# A nanobody against a carbohydrate-binding protein

The starting design was a 122-residue nanobody, modelled against a carbohydrate-binding protein with its framework and all three CDR loops in contact.

Target sequence: MSHYRSNYALVEFGELLADREGALDVPWATFAGDESTEQTFEVPVDGAVDGYVTVQALDVDAYGHEILVNGDPLSGFDIPPASGWQSWMDVMTGATLHEGENTIQVRRDTDSRDAFVVGTVRVNWREPVA

Starting nanobody: QVQLQESGGGSVQAGGSLTLSCAASGYTEGIEFMGWFRQAPGKENEGVAAINVDNGLTTYADSVKGRFTISRDNAKDTVYLRMNSLKPEDTAIYYCASIVETEDGLDLDLYWGQGTQVTVSS

Predicted structure:
């Protein structure tokens, strides 16, 4: 039986995703346009499994926004529309973590006019214990 | 520890309906998220529908919106996936998944059921 432990990384965005600056009254957020900055996080051990993310998002009004890990959109779920701040969770399907530096980015659905803020994302996984 | 038991799979003609159930047992007090995933032969596992048990928000994959409905029985720790207007491309093994806060409150763990086969013939 393999031994696994839970681990995580925090990624703080604080970014407004929108088709124009000022689309929401959030002067504390950095305007990013259609895609957030591509942020990095460290995975210390090879063989990470059971990945999932938790995401804080503000004023999501449409489906279709994507979370990308290592450039691959997750094949799980859309962040659902909700007024105000929400926490959502998505299982990492369609993307793979690897030892060392990994990336995460959020992309707005450009077929919509939606504007929202992505706050903090927690990336979670299980990893082998030597 | 959480155990997930799926039921309700089977074979149906295109245009038909099925309802899947996922019953959770064990440390169900920690459940924060329940959802359905599916895997067709030769394809990646993909999300189908999910519910956040704290606030009741639901989401759906684009390919099933308007056809599938996820719901939860608050008293039974059970989620349902009502599948209408089934298409051959819905053929897959359907898995229940749950994200659960551990009893000590320090971690979140992901649990999977064993899966139930849904086959839709044209």
């Amino acid at each position: 039986m393999s031994h696994y432990r839970s681990n995580y990384a925090l990624v703080e965005f604080g970014e407004l995703l929108a088709d124009r600056e000022g689309a929401l009254d959030v002067p504390w957020a950095t305007f990013a346009g259609d895609e957030s900055t591509e942020q990095t996080f460290e995975v210390p051990v090879d063989g990470a499994v059971d990945g999932y993310v938790t995401v804080q998002a503000l004023d999501v009004d449409a489906y279709g926004h994507e979370i990308l890990v290592n450039g691959d959109p997750l094949s799980g779920f859309d962040i659902p529309p909700a007024s105000g701040w929400q926490s959502w969770m998505d299982v990492m399907t369609g993307a793979t973590l690897h030892e060392g530096e990994n990336t995460i980015q959020v992309r707005r659905d450009t077929d919509s006019r939606d504007a929202f803020v992505v706050g903090t994302v927690r990336v979670n996984w299980r990893e082998p214990v030597a | 520890q959480v155990q997930l038991q799926e039921s309700g799979g089977g074979s149906v003609q295109a245009g038909g309906s099925l309802t899947l159930s996922c019953a959770a047992s064990g440390y169900t007090e920690g459940i924060e998220f329940m959802g359905w995933f599916r895997q067709a032969p030769g394809k990646e596992n993909e999300g189908v529908a999910a519910i956040n048990v704290d606030n009741g928000l639901t989401t759906y994959a684009d390919s099933v919106k308007g056809r599938f409905t996820i719901s939860r029985d608050n008293a039974k720790d059970t989620v349902y996936l009502r599948m209408n207007s089934l298409k051959p491309e819905d053929t897959a093994i359907y898995y229940c998944a749950s994200i659960v806060e551990t009893e000590d409150g320090l971690d979140l763990d992901l649990y999977w059921g064993q899966g139930t086969q849904v086959t839709v013939s044209s």

Residues are numbered sequentially along each chain, without an antibody numbering scheme. The nanobody's Phe33, Ala50, Asn52 and Thr59 gathered around the target's Trp88, while framework Phe37 lay against the target's Phe77 and Val91. CDR3 covered the target's Tyr52 and reached its Ser6.

All structures and binding changes here were computed, not measured. Each variant added substitutions, always in the nanobody, to the best design so far, the incumbent.

## Around the target's Trp88 and Met89

The first variant changed Phe33 to Met and Ile99 to Trp. Phe33 had rested on the target's Trp88 and Met89, and Ile99 on its Tyr52 and Met89. Predicted binding was worse than the incumbent's, and no reliable pose emerged. Losing a flat ring and adding a bulky one could each have disturbed the fit around Met89.

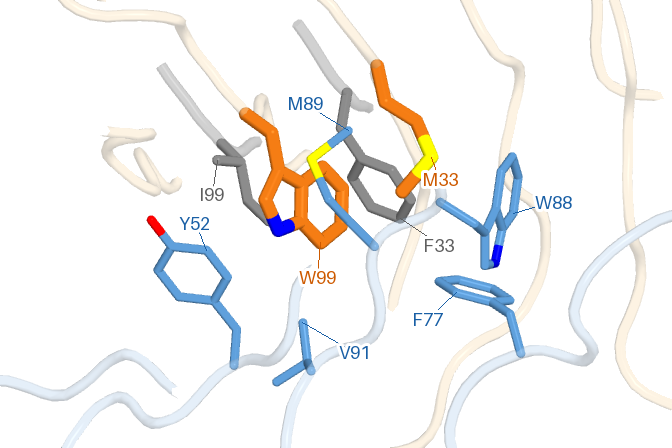
Phe33 to Met and Ile99 to Trp near the target's Tyr52, Trp88 and Met89, with old side chains gray, new ones orange and target residues blue. These views use one predicted model apiece and draw its polar contacts as dashes; a bond that most other predictions lack is treated as absent in the text.

Next came Phe33 to Ile with Ala50 to Asn, whose alanine had sat against the target's Phe77 and Trp88. The computed verdict was strongly unfavorable, again without a dependable pose. A polar amide may fit poorly between two aromatic rings, though the loss of Phe33 could equally be responsible.

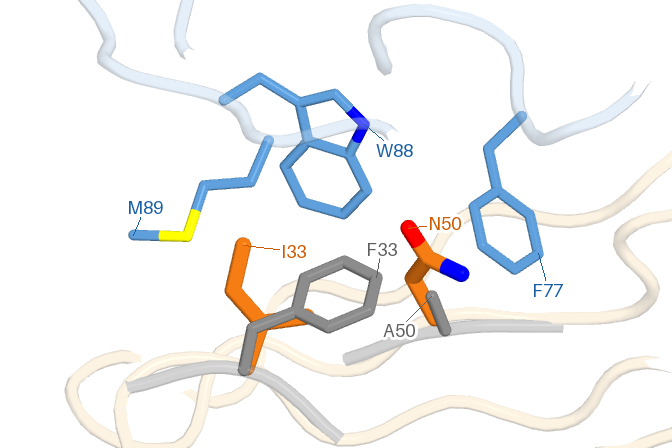
Phe33 to Ile and Ala50 to Asn, overlaid on the earlier pose by the target's Phe77, Trp88 and Met89.

Leu57, which leaned on the target's Pro80, was then changed to Ile. The modelled interface became neither stronger nor weaker. Ile57 made no consistent contact, and Asn52's packing on the target's Trp88 disappeared, as did the bonds from Thr59 and Lys65 to its Asp78. These seemed dispensable at this stage, but the incumbent stayed.

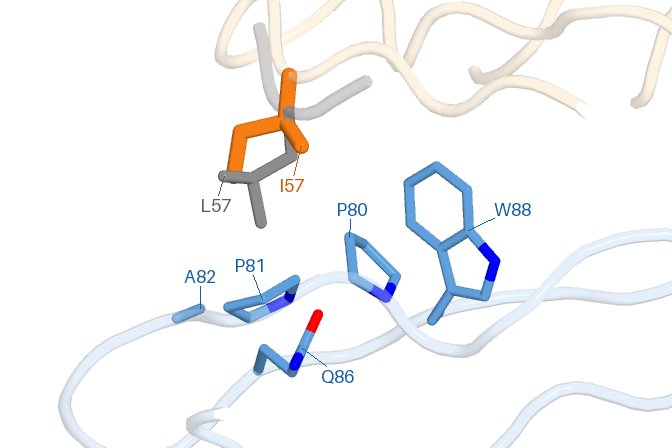
Leu57 to Ile near the target's Pro80, Ala82 and Trp88.

Glu32 to Ile replaced a CDR1 residue with no lasting target contact. It left the predicted interaction about where it was and was not kept. Ile32 did reach the target's Met89, but that extra hydrophobic contact apparently added little.

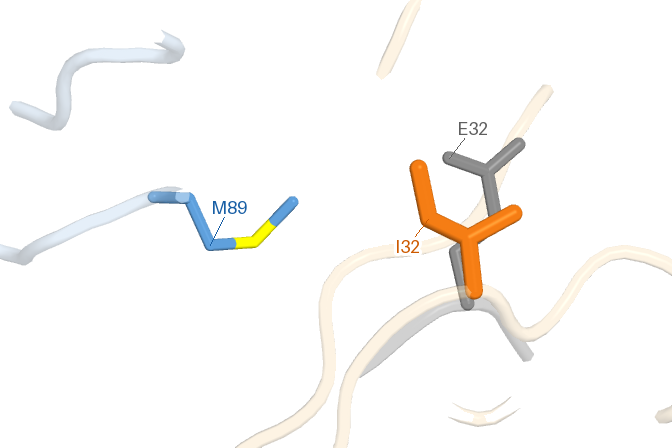
Glu32 to Ile beside the target's Met89.

Ala50 to Phe was paired with Thr59 to Lys. Both old residues touched the target's Phe77 and Trp88, and Thr59 also hydrogen-bonded to the backbone of its Asp78. Binding was expected to be far worse than the incumbent's, and the pose was uncertain. Two larger side chains probably crowded the aromatic patch.

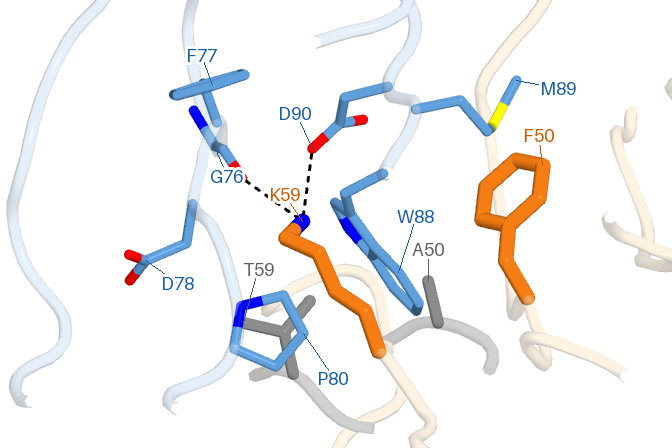
Ala50 to Phe and Thr59 to Lys near the target's Phe77, Asp78 and Trp88.

Another variant combined Phe33 to Gln with Asn52 to Tyr, changing two residues that lay on the target's Trp88. The predicted verdict was heavily unfavorable, with no trustworthy pose. Glutamine offers little of phenylalanine's nonpolar face, a plausible cause, though the two substitutions could not be separated.

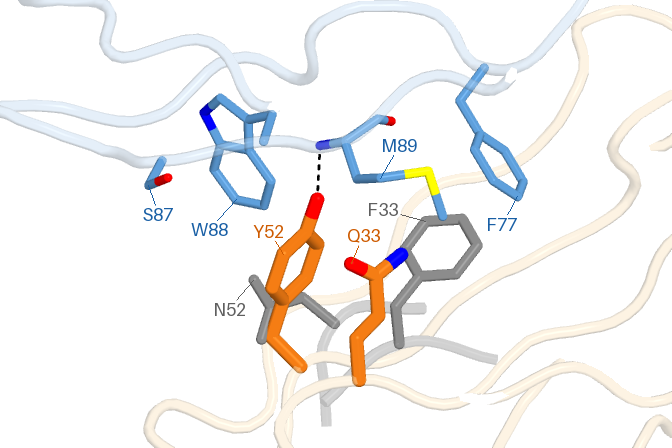
Phe33 to Gln and Asn52 to Tyr near the target's Trp88 and Met89.

## CDR3 and its neighbors

Thr58 to Asp arrived with Asp107 to Ile. Thr58 had only grazed the target's Tyr63, Pro80 and Trp88, and Asp107 had brushed its Ser6. The modelled interface became stronger, and this variant became the incumbent. Asp58 remained peripheral, while Ile107 settled against the target's Ser6 and Tyr8, and Leu110 gained a backbone hydrogen bond to its Arg126. CDR3 may have seated better, but neither substitution was tested alone.

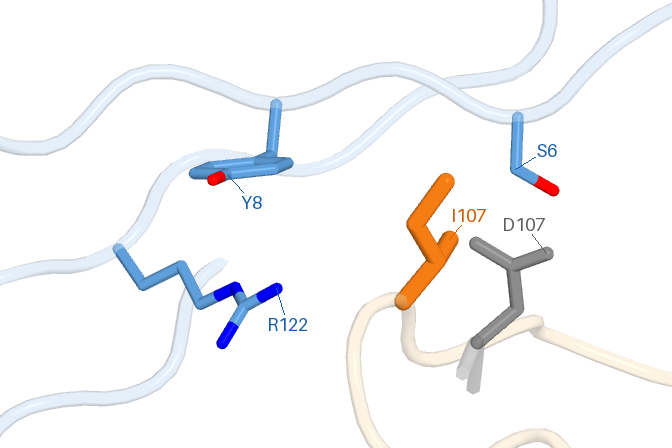
Asp107 to Ile near the target's Ser6, Tyr8 and Arg122.

Phe33 to Tyr was tried with Asn52 to Lys. Phe33 still lay on the target's Trp88 and Met89, while Asn52 touched Trp88 and bonded to the backbone of Ser87. The pair left predicted binding essentially unchanged and was set aside. Tyr33 kept the packing and added hydrogen bonds to the target's Ser87 and Trp88 backbone, and Lys52 preserved asparagine's contacts. Retaining an aromatic ring probably helped make this tolerable.

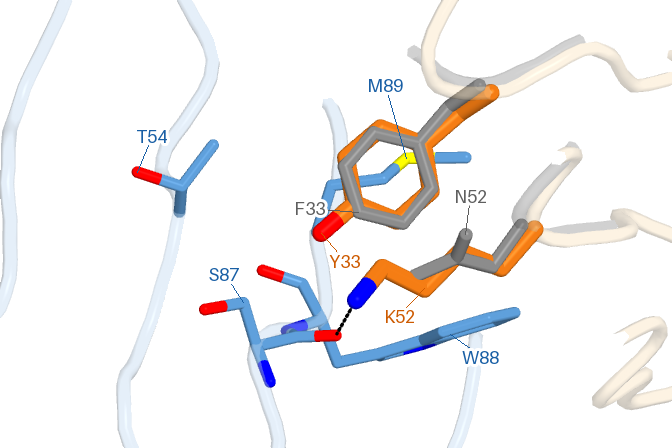
Phe33 to Tyr and Asn52 to Lys near the target's Ser87, Trp88 and Met89.

Leu106 to Arg and Leu110 to Tyr followed. Leu106 had a backbone hydrogen bond to the target's Arg122, and Leu110 nestled against its Asp50, Tyr52 and Val91 while bonding to Arg126. Predicted binding fell far below the incumbent's, with no settled pose. Arg106 may have been repelled by the target's arginine, or Tyr110 may have been too large.

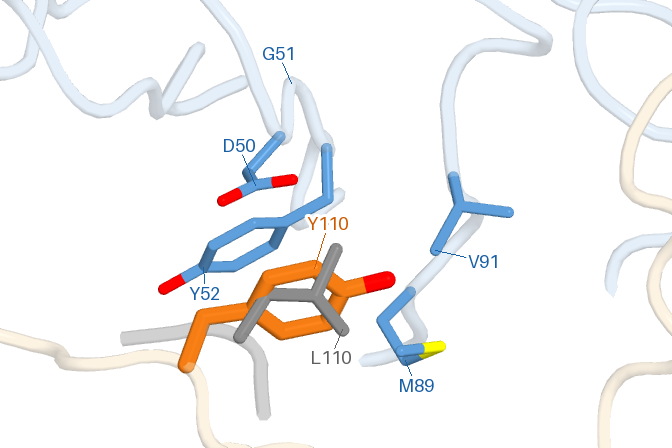
Leu110 to Tyr near the target's Asp50, Tyr52 and Val91.

Ile99 to Val shortened a side chain lying on the target's Tyr52 and Met89. The computed verdict was unfavorable. Val99 kept both partners, while Leu108 gained contact with the target's Arg122 and Phe37 lost its Thr93. With one carbon fewer, valine likely filled the space less completely.

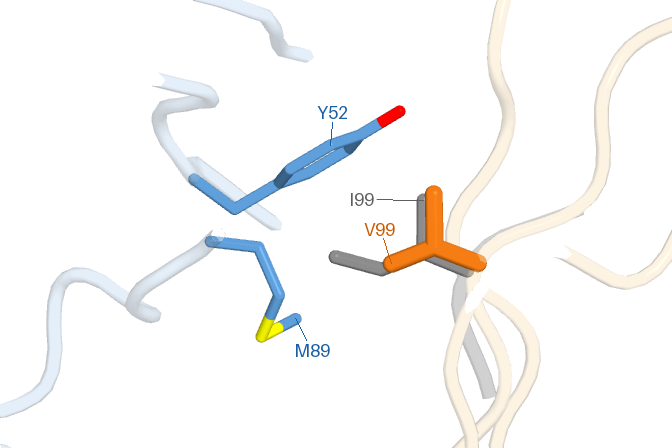
Ile99 to Val beside the target's Tyr52 and Met89.

## The CDR1 and CDR2 edges

Glu32, still without a regular partner on the target, was changed to Gln. The interface was predicted to become much stronger, making this the new incumbent. Gln32 had no regular partner either, and Lys65 lost its salt bridge to the target's Asp78. The contacts did not explain the gain, nor did charge removal alone, since isoleucine had earlier made no difference.

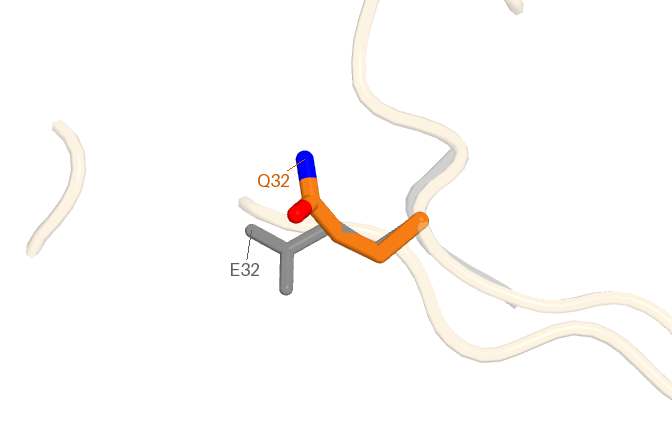
Glu32 to Gln, with no target residue near enough to draw.

Leu57 to Val came with Tyr111 to Glu. Leu57 now touched the target's Pro80 and Ala82, while Tyr111 skimmed its Arg126. The pair sharply weakened the predicted interaction. Glu111 formed a salt bridge with Arg126 and the Lys65 bridge returned, but Val57 lost Ala82, and Asp58 lost a backbone hydrogen bond to the target's Tyr63. The added charge pairs apparently could not offset a looser CDR2.

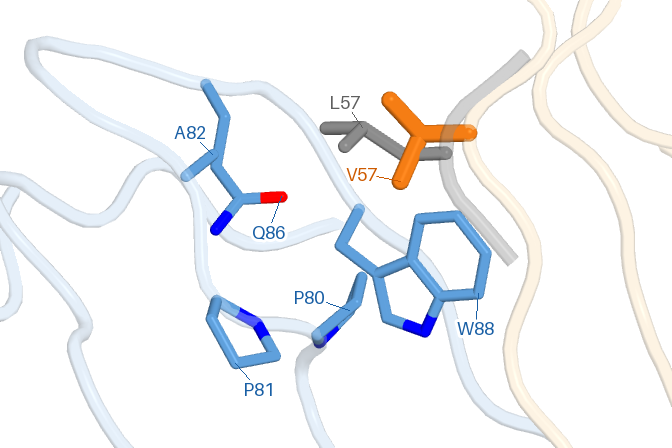
Leu57 to Val near the target's Pro80 and Ala82.

Leu57 to Ile was then revisited, with leucine still on the target's Pro80 and Ala82. This time, predicted binding was far worse than the incumbent's. Ile57 held only Pro80, and although the Lys65 bridge returned, the backbone bonds from Asp58 to the target's Tyr63 and from Leu110 to its Arg126 vanished. Leucine's shape seemed to matter more once it also reached Ala82, which would explain why the same substitution had been harmless before.

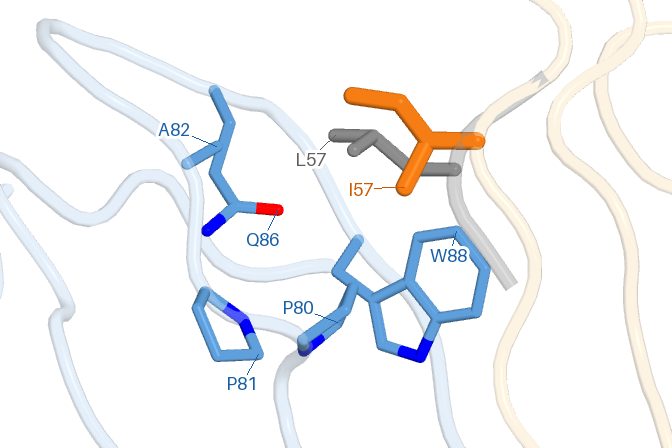
Leu57 to Ile beside the target's Pro80 and Ala82.

## The target's Ser6, Tyr52 and nearby strands

Ile107 to Val was combined with Asp109 to Trp. Both old residues touched the target's Ser6, Asp109 through a hydrogen bond, and Asp109 also made a backbone bond to the target's Tyr52. The computed verdict was strongly unfavorable, and no convincing pose was found. A bulky indole seems a poor replacement for a small hydrogen-bond acceptor, though valine may have contributed.

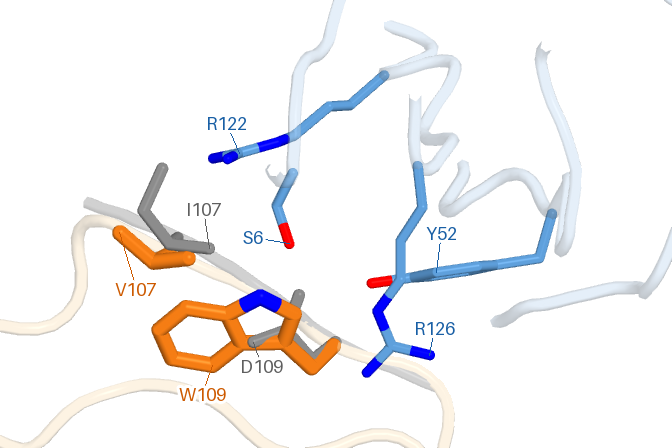
Ile107 to Val and Asp109 to Trp, overlaid on the earlier pose by the target's Ser6, Tyr52 and Arg126.

Leu108 to Ile and Asp109 to Asn altered two residues with backbone bonds to the target's Tyr52, against which Leu108 also packed. The modelled interface became much weaker. Ile108 kept its contacts and Asn109 still bonded to the target's Ser6, but the backbone bonds from positions 58, 106 and 109 were lost, despite a few gains elsewhere. Branching near the backbone, or losing a negative charge near the target's arginines, may have shifted CDR3.

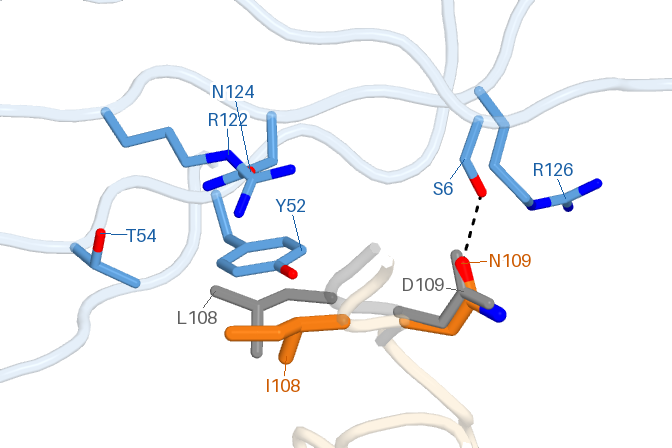
Leu108 to Ile and Asp109 to Asn near the target's Ser6, Tyr52, Arg122 and Arg126.

Phe33 to Asp accompanied Asp109 to Glu. Phe33 had spanned the target's Ser87, Trp88 and Met89, while Asp109 held its Ser6 and Tyr52. The pair greatly weakened predicted binding and left the pose unresolved. Placing a charge on a hydrophobic patch was probably costly, and the longer glutamate may have overshot Ser6.

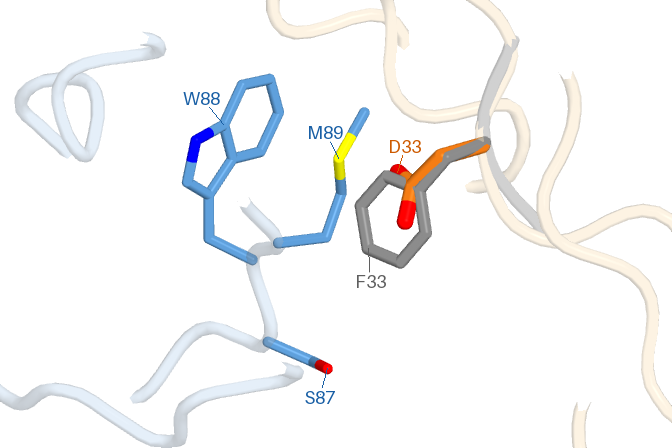
Phe33 to Asp, overlaid on the earlier pose by the target's Ser87, Trp88 and Met89.

Asn52 to Tyr was paired with Ile107 to Asp, restoring the starting residue at 107. Asn52 had touched the target's Trp88 and Ser87 backbone, and Ile107 its Ser6. Predicted binding was better than the incumbent's, and both substitutions were kept. The nanobody's new Tyr52 covered the target's Trp88 and Met89 and bonded to the Met89 backbone, while Phe33 moved over to the target's Val91 and Leu57 reached Trp88. Asp107 still touched Ser6. The two rings may have shared the patch, an arrangement unavailable when tyrosine was paired with Gln33, though its contribution was not isolated.

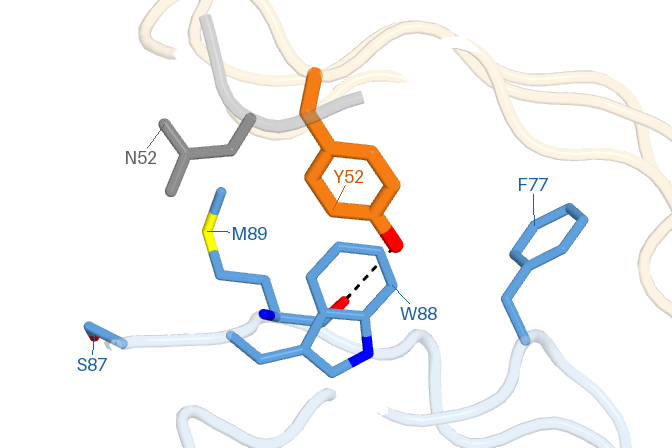
Asn52 to Tyr near the target's Ser87, Trp88 and Met89.

## What this target wants

That last variant was the best overall, with a confident model and far better predicted binding than the start. It carried Glu32 to Gln, Asn52 to Tyr and Thr58 to Asp.

Final nanobody: QVQLQESGGGSVQAGGSLTLSCAASGYTEGIQFMGWFRQAPGKENEGVAAIYVDNGLDTYADSVKGRFTISRDNAKDTVYLRMNSLKPEDTAIYYCASIVETEDGLDLDLYWGQGTQVTVSS

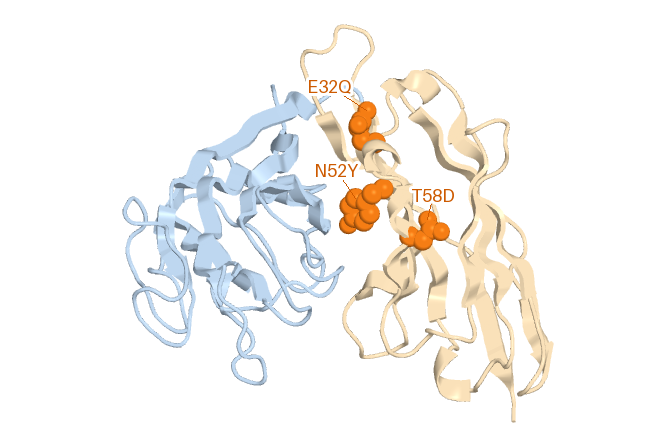
The final complex, with the target pale blue, the nanobody pale orange and side chains that differ from the start as orange spheres.

The predictions favored hydrophobic cover over the target's Phe77, Trp88, Met89 and Val91. On the nanobody, that meant aromatic rings at 33, 37 and 52, small residues at 50 and 59, and leucine at 57 against the target's Pro80. Around the target's Tyr52 and Ser6, they favored Ile99, Leu108, Leu110 and a short, acidic Asp109, with CDR3's backbone hydrogen bonding preserved. Position 107 accepted either Asp or Ile, and Gln was preferred at 32 for reasons that remained unclear.

They argued against removing the ring at 33, enlarging 50, 59, 109 or 110, and resizing Ile99, although most of that evidence came from paired substitutions. Extra salt bridges at the rim were no guarantee of better predicted binding.